Designing a minibinder against a DUF5330 protein

The target is a DUF5330 domain-containing protein from Hyphomicrobiales. Its site is a largely hydrophobic helical surface, bordered by charged residues and loops, one of them rich in glycine.

Target sequence: MFRIVCAIGLSCLSATIAYGQSPRFCRNSVAPGEEIETRFMGIGYALLMHALAEKYCGAEPAPMAPKFLGHLKRQGCGPETEIYRDVEMSISKLDGANLKLLAQGGGPGLSLSERQAQDWAASASKELGGCERLIKLHNSEPESWQ

Starting 80-residue binder: VFFFFNFSDNNLGLLFFRIMSLIIRVKQLKKQIKEGKLSPEEKKEAKEQIKEAKEIIKELAKKVPPNSGEDIKKLIKEVE

Backbone model:
Amino acid sequence: MFRIVCAIGLSCLSATIAYGQSPRFCRNSVAPGEEIETRFMGIGYALLMHALAEKYCGAEPAPMAPKFLGHLKRQGCGPETEIYRDVEMSISKLDGANLKLLAQGGGPGLSLSERQAQDWAASASKELGGCERLIKLHNSEPESWQ
Amino acid sequence: VFFFFNFSDNNLGLLFFRIMSLIIRVKQLKKQIKEGKLSPEEKKEAKEQIKEAKEIIKELAKKVPPNSGEDIKKLIKEVE
Repeated sequence: MFRIVCAIGLSCLSATIAYGQSPRFCRNSVAPGEEIETRFMGIGYALLMHALAEKYCGAEPAPMAPKFLGHLKRQGCGPETEIYRDVEMSISKLDGANLKLLAQGGGPGLSLSERQAQDWAASASKELGGCERLIKLHNSEPESWQ
Repeated sequence: VFFFFNFSDNNLGLLFFRIMSLIIRVKQLKKQIKEGKLSPEEKKEAKEQIKEAKEIIKELAKKVPPNSGEDIKKLIKEVE
């Protein structure tokens, strides 16, 4: 088992950039036979939770780029890596998003009224543990979100 | 044209974000239909949105790596 604990431990920091290559856990592409770090799913989950905390639950706006990108850099995935660039793009696209865009999931033909987006956000917040929990996580550091 | 996140096939964080958002929408719509409080027109719209969301989830699921976490695979299966 090559995942989770290694991603937390200091040994993952030794996975520095070799000339011309980024570490495997810093790539978002998966070749046949490769394993992917489960924290990519956790990043997507955290992005949803933070967006709901700010856009529905009333949390204070927080600078998500320092939190997410700083976390990746501390794990050995600097600005030159695929995951850093993809997370940077994700945060950029989520900046300014309203509840309708969050609820639509980017699907063609899926359209919501403002009321439907509010109803979605209420359901999503409840499923993810409620607004009190989402605000608490929003104010915490990424290393504690596991 | 959607603002959501079709700019890179390799953006796994946004891929999971999109899938989770749509799964929550499908679950919500199914609950509303079961509760029976929707007008006939609202019920028709909800069924159409479930159908569209399932199609998008199906296409996005093709991009989920086989070694991804079991939680997202379970969620996708629940709304199929």

The binder lays its first helix across the site, flanked by contacts from its loops and other two helices. All structures and outcomes here are computed, and none has been checked by experiment. Each variant is made from, and compared with, the best so far, called the working design.

1. F4N/F7Q/L12W/I24W is predicted to bind worse, and the starting design stays. Binder loop residues Phe4 and Phe7 originally meet target Leu101 and Lys93, while first-helix Leu12 and Ile24 meet target Phe40 and Trp120. The variant cannot be placed reliably, so lost aromatic packing and crowding by tryptophan remain only possibilities.

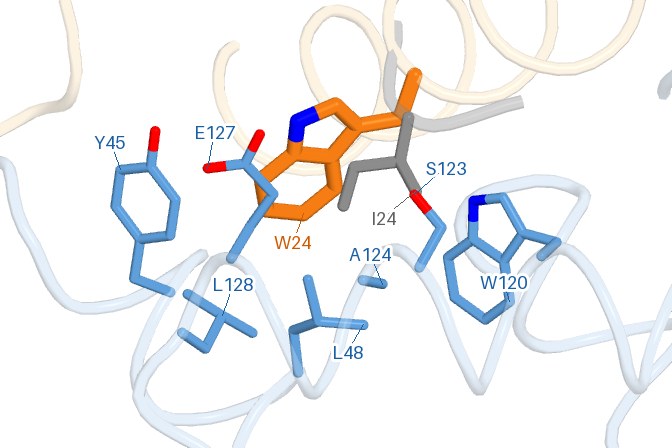
I24W near target Tyr45, Leu48 and Trp120, with the old side chain gray, the new one orange and target residues blue. Here and below, any dashes link polar atoms that lie close in one sampled model; a bond that most other predictions lack is treated as absent in the text.

2. Predicted affinity falls with F2W/F4A/F16I/Q49R, which is dropped. The swaps alter binder loop residues resting on target Pro108 and Leu101, remove a ring from target Phe40 and Met41, and replace a second-helix glutamine bonded to target Ser111's backbone. With no dependable pose, no single swap can be blamed.

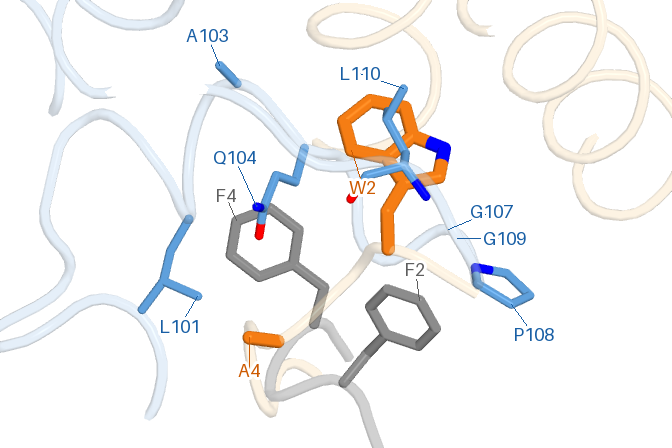
F4A and F2W, laid onto the earlier pose, near target Leu101 and Pro108.

3. L14D is predicted to bind worse and is set aside. Binder Leu14, early in the first helix, lies against target Ser90. The variant's placement is uncertain, but in this setting a carboxylate may shed water without finding a compensating partner.

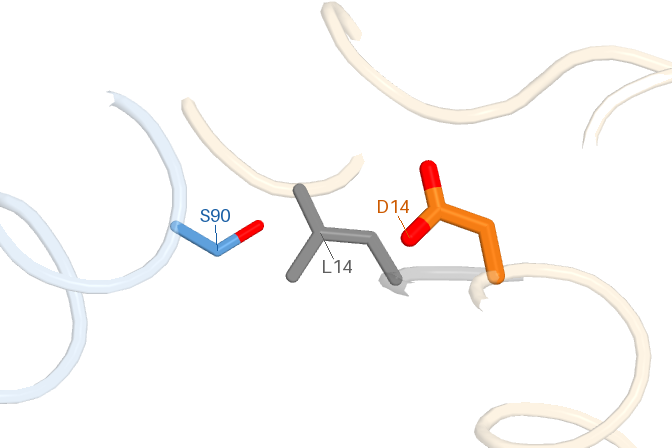
L14D beside target Ser90.

4. N10K leaves predicted affinity about the same and is not kept. Binder Asn10, just before the first helix, has a backbone hydrogen bond with target Asn28, whereas lysine only grazes target Asp86. That bond appears dispensable here.

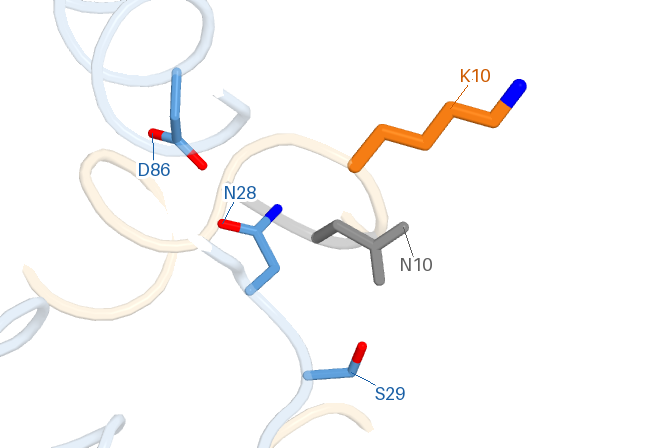
N10K near target Asn28, Ser29 and Asp86.

5. With F7L/L12D/R18Y/E42M, predicted affinity falls sharply, and the working design stands. Binder Leu12 had leaned on target Phe40, Phe7 on target Lys93, and Arg18 had bonded to target Gly105's backbone; binder Glu42 had no steady partner. Charge at a hydrophobic contact is a plausible cost, though no reliable pose confirms it.

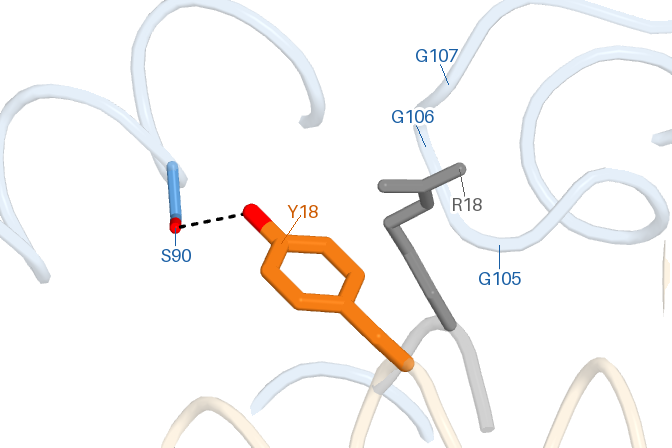
R18Y near target Ser90, Gly105, Gly106 and Gly107.

6. F7T/N10T/R18N/Q49T is predicted to bind worse and is discarded. It removes the binder ring beside target Lys93 and changes residues hydrogen-bonded to target Asn28, Gly105 and Ser111. Shorter side chains at binder positions 18 and 49 might not reach their partners, but the modelled complex is too uncertain to tell.

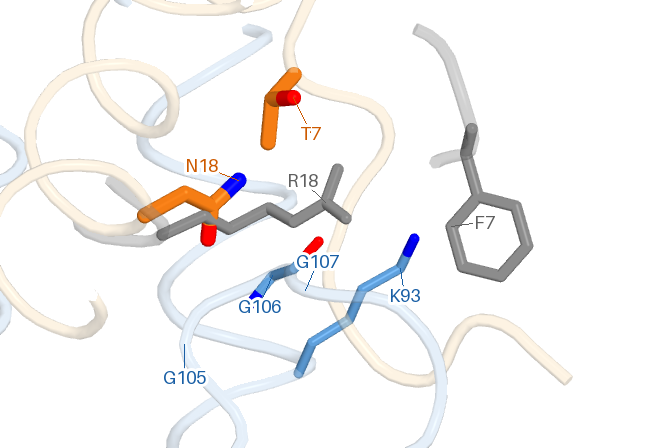
R18N and F7T near target Lys93, Gly105 and Gly106.

7. I24F is predicted to bind better and becomes the working design. Binder Ile24 touched target Trp120 and Ala124; phenylalanine keeps Ala124 and reaches target Tyr45, Leu48, Glu127 and Leu128. The ring probably fills this hollow between helices more completely, outweighing some lost binder loop contacts. Tryptophan here came with other swaps, so its own effect is unknown.

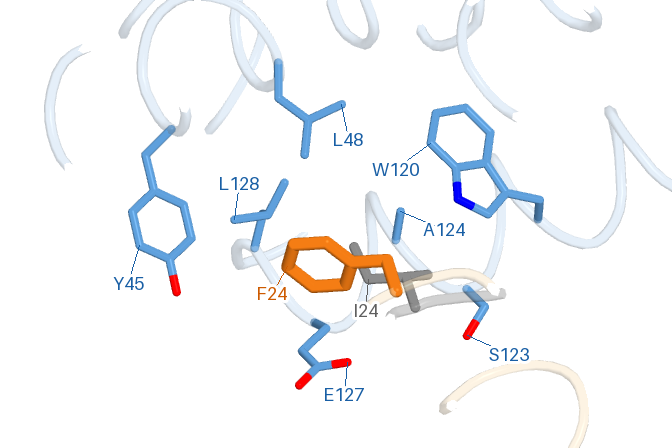
I24F among target Tyr45, Leu48, Ala124 and Leu128.

8. Predicted affinity rises with G13V/R25E, and both first-helix swaps carry forward. Binder Gly13 offered a backbone hydrogen bond to target Asp86. In a shifted pose, valine's backbone bond is with target Asn28, and it nestles against target Ile43, Ile83 and Val87. Binder Glu25 lies on target Leu112 and Trp120 as arginine did. The new hydrophobic packing seems the likelier cause, but neither swap is tested alone.

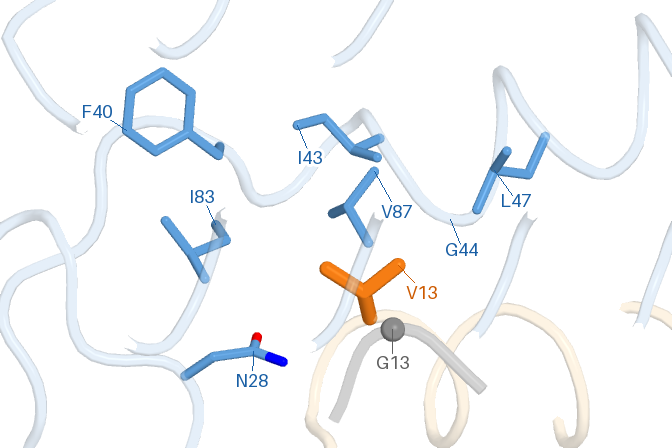
G13V among target Asn28, Ile43, Ile83 and Val87.

9. S8T/L22A is predicted to bind far worse and goes no further. Binder loop residue Ser8 only skimmed target Met89, while first-helix Leu22 rested on target Gln104 and Gly105. Alanine may leave a gap against that loop, although the paired swaps and an unresolved pose leave this open.

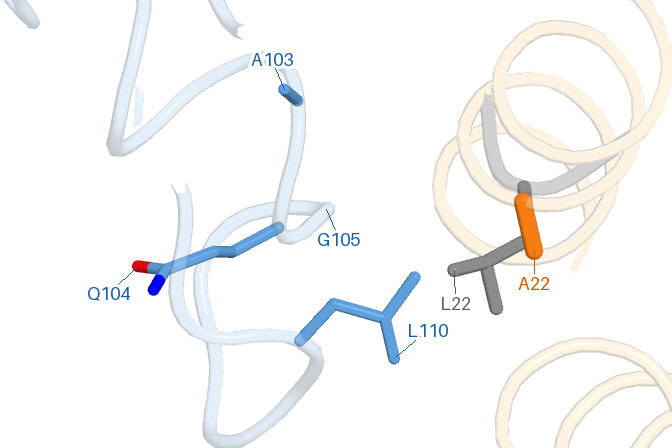
L22A near target Gln104, Gly105 and Leu110.

10. L14D/R18A/E25L/I56N raises predicted affinity, and all four swaps enter the working design. Where leucine simply touched target Ser90, binder Asp14 hydrogen-bonds to it and forms a salt bridge with target Lys93. Binder Ala18 stays against target Gly105 without arginine's hydrogen bond, and Leu25 offers target Leu112 and Trp120 a greasier partner than glutamate. Second-helix position 56 gives up its packing against target Gly109. Since L14D alone was unfavorable earlier, its effect may depend on the changed surroundings, or the other swaps may offset its cost.

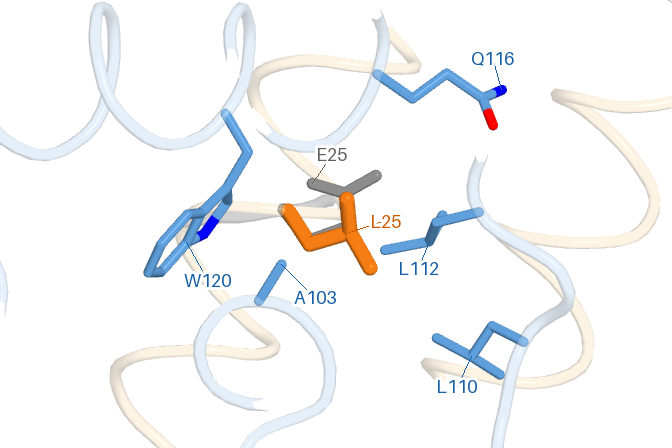
E25L near target Leu112, Gln116 and Trp120.

11. F2N/E52Q makes little difference to predicted affinity and is not adopted. Binder Phe2 had no steady partner, and asparagine merely brushes target Leu101. In the second helix, Gln52 keeps glutamate's contact with target Leu110 and adds Gly109, suggesting that charge matters little there.

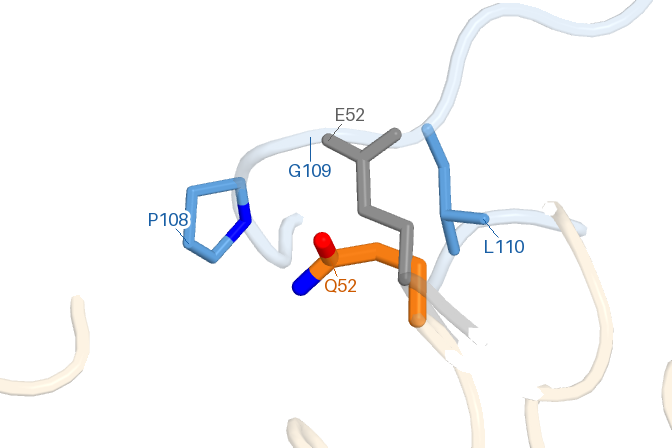
E52Q beside target Pro108, Gly109 and Leu110.

12. V1N is predicted to bind about as well, so valine stays. The binder's first residue goes from glancing contact with target Gly96 and Ala97 to none that persists, as might be expected of a loose chain end.

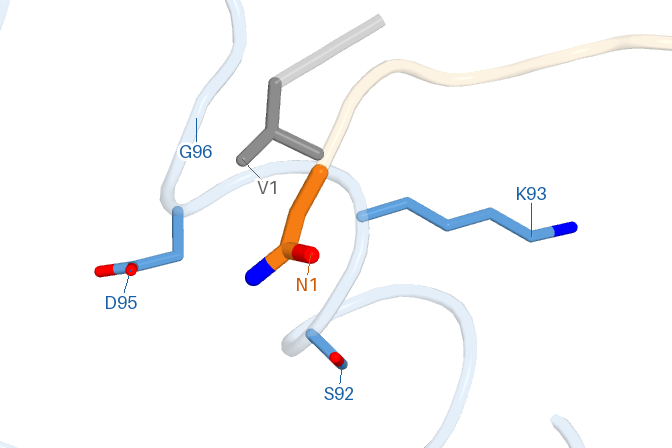
V1N near target Lys93, Asp95 and Gly96.

13. Predicted affinity holds roughly level with V1N/F3D/L12I/F17I, which is not carried forward. Binder position 1 remains peripheral, and position 3 lets go of target Gly106. Binder Ile12 loses leucine's backbone bond with target Asn28 but reaches Phe40, while binder Ile17 covers less surface than the ring did. Gains elsewhere, including a bond from binder Asn56 to target Pro108's backbone, may compensate.

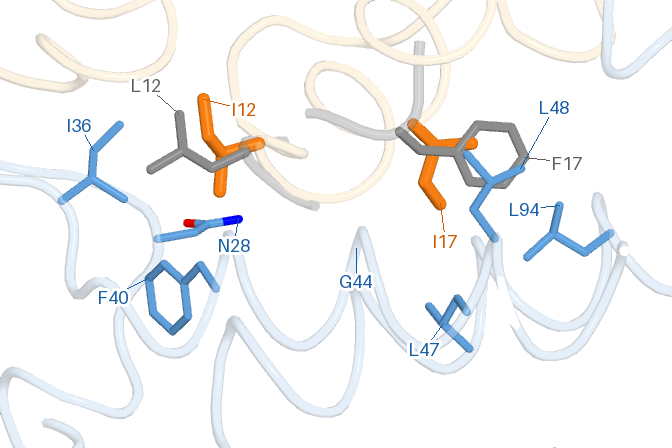
F17I and L12I near target Asn28, Phe40, Gly44 and Leu47.

14. S21A/K31R brings no clear change in predicted affinity, and the working design remains. In the first helix, Ala21 loses serine's hydrogen bond to target Leu102's backbone but keeps the backbone bond with target Trp120. Binder Arg31, unlike lysine, bonds to target Ser123 and pairs with Glu127. Loss and gain may cancel, or both may be small.

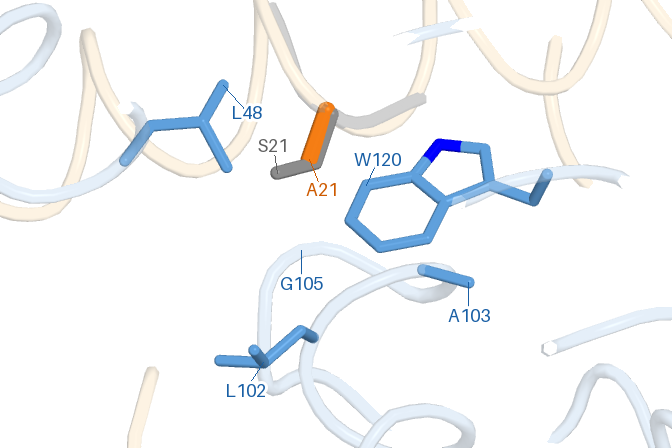
S21A near target Leu48, Leu102 and Trp120.

15. F17I alone is predicted to bind about equally well, and phenylalanine is retained. Binder Ile17 still meets target Gly44 and Leu47 but no longer Leu48, Leu94, Leu102 or Gly105. Binder Asn11 gains bonds to target Asp86 and Ser90 as other bonds disappear, so the contacts do not readily explain this tolerance.

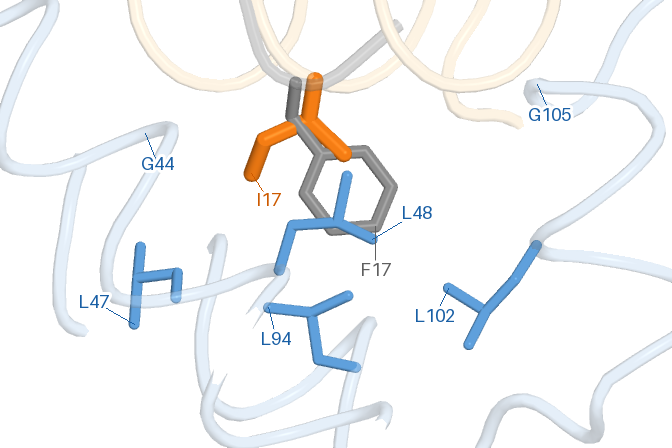
F17I among target Gly44, Leu47, Leu48, Leu94 and Leu102.

16. With F4D, predicted affinity is essentially unchanged, and the swap is left out. Binder Phe4's backbone hydrogen bond with target Lys93 disappears, and aspartate finds no lasting partner. Binder Phe3 gains a backbone bond with target Gly106, suggesting an adaptable loop.

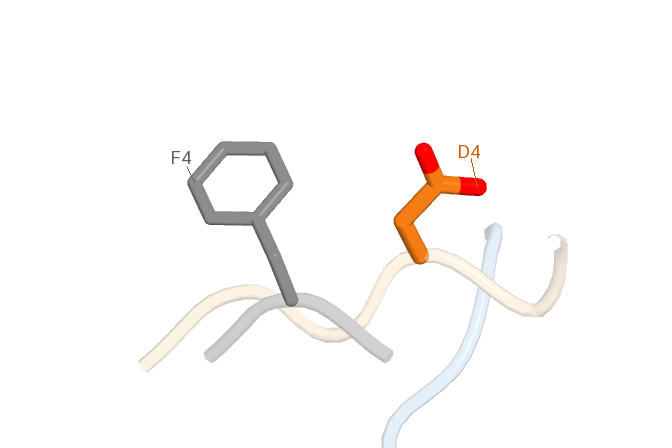
F4D, with the old binder laid onto the new pose and no target residue close enough to draw.

The best design overall is variant 10, which carries G13V/L14D/R18A/I24F/R25L/I56N relative to the start. It is predicted to bind far better than the starting binder, with a confidently modelled interface.

Final sequence: VFFFFNFSDNNLVDLFFAIMSLIFLVKQLKKQIKEGKLSPEEKKEAKEQIKEAKENIKELAKKVPPNSGEDIKKLIKEVE

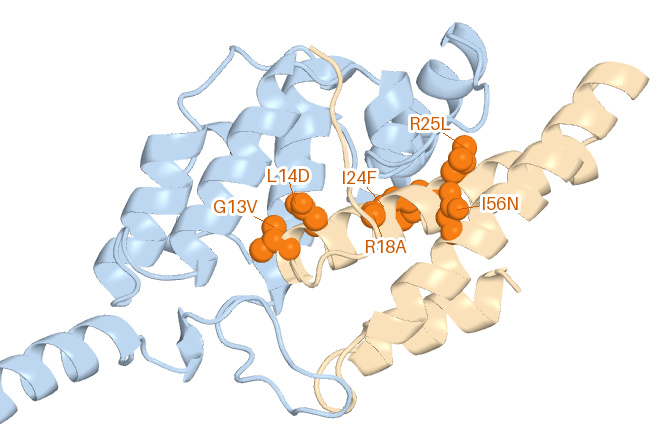
The whole final complex, with the target pale blue, the binder pale orange and side chains that differ from the start as orange spheres.

The predictions favor a binder whose first helix presents a continuous hydrophobic face. The clearest evidence is for Phe24, which fits among target Leu48, Ala124 and Leu128. Binder Val13 against target Ile43, and Leu25 against target Leu112 and Trp120, follow that pattern, though each arrived with other swaps. Binder position 17 accepts phenylalanine or isoleucine.

Around that face, the favored design uses polar partners: binder Asp14 with target Ser90 and Lys93, Lys27 with target Glu127, and Gln49 with the backbone of target Leu110 and Ser111. Aspartate at 14 is supported only in its later setting, where it has a salt bridge. In that setting the binder's first four residues also tolerate polar replacements.

The predictions argue against a charge at binder Leu12 or a trimmed Leu22. Both accompany the steepest predicted losses, although neither is tested alone.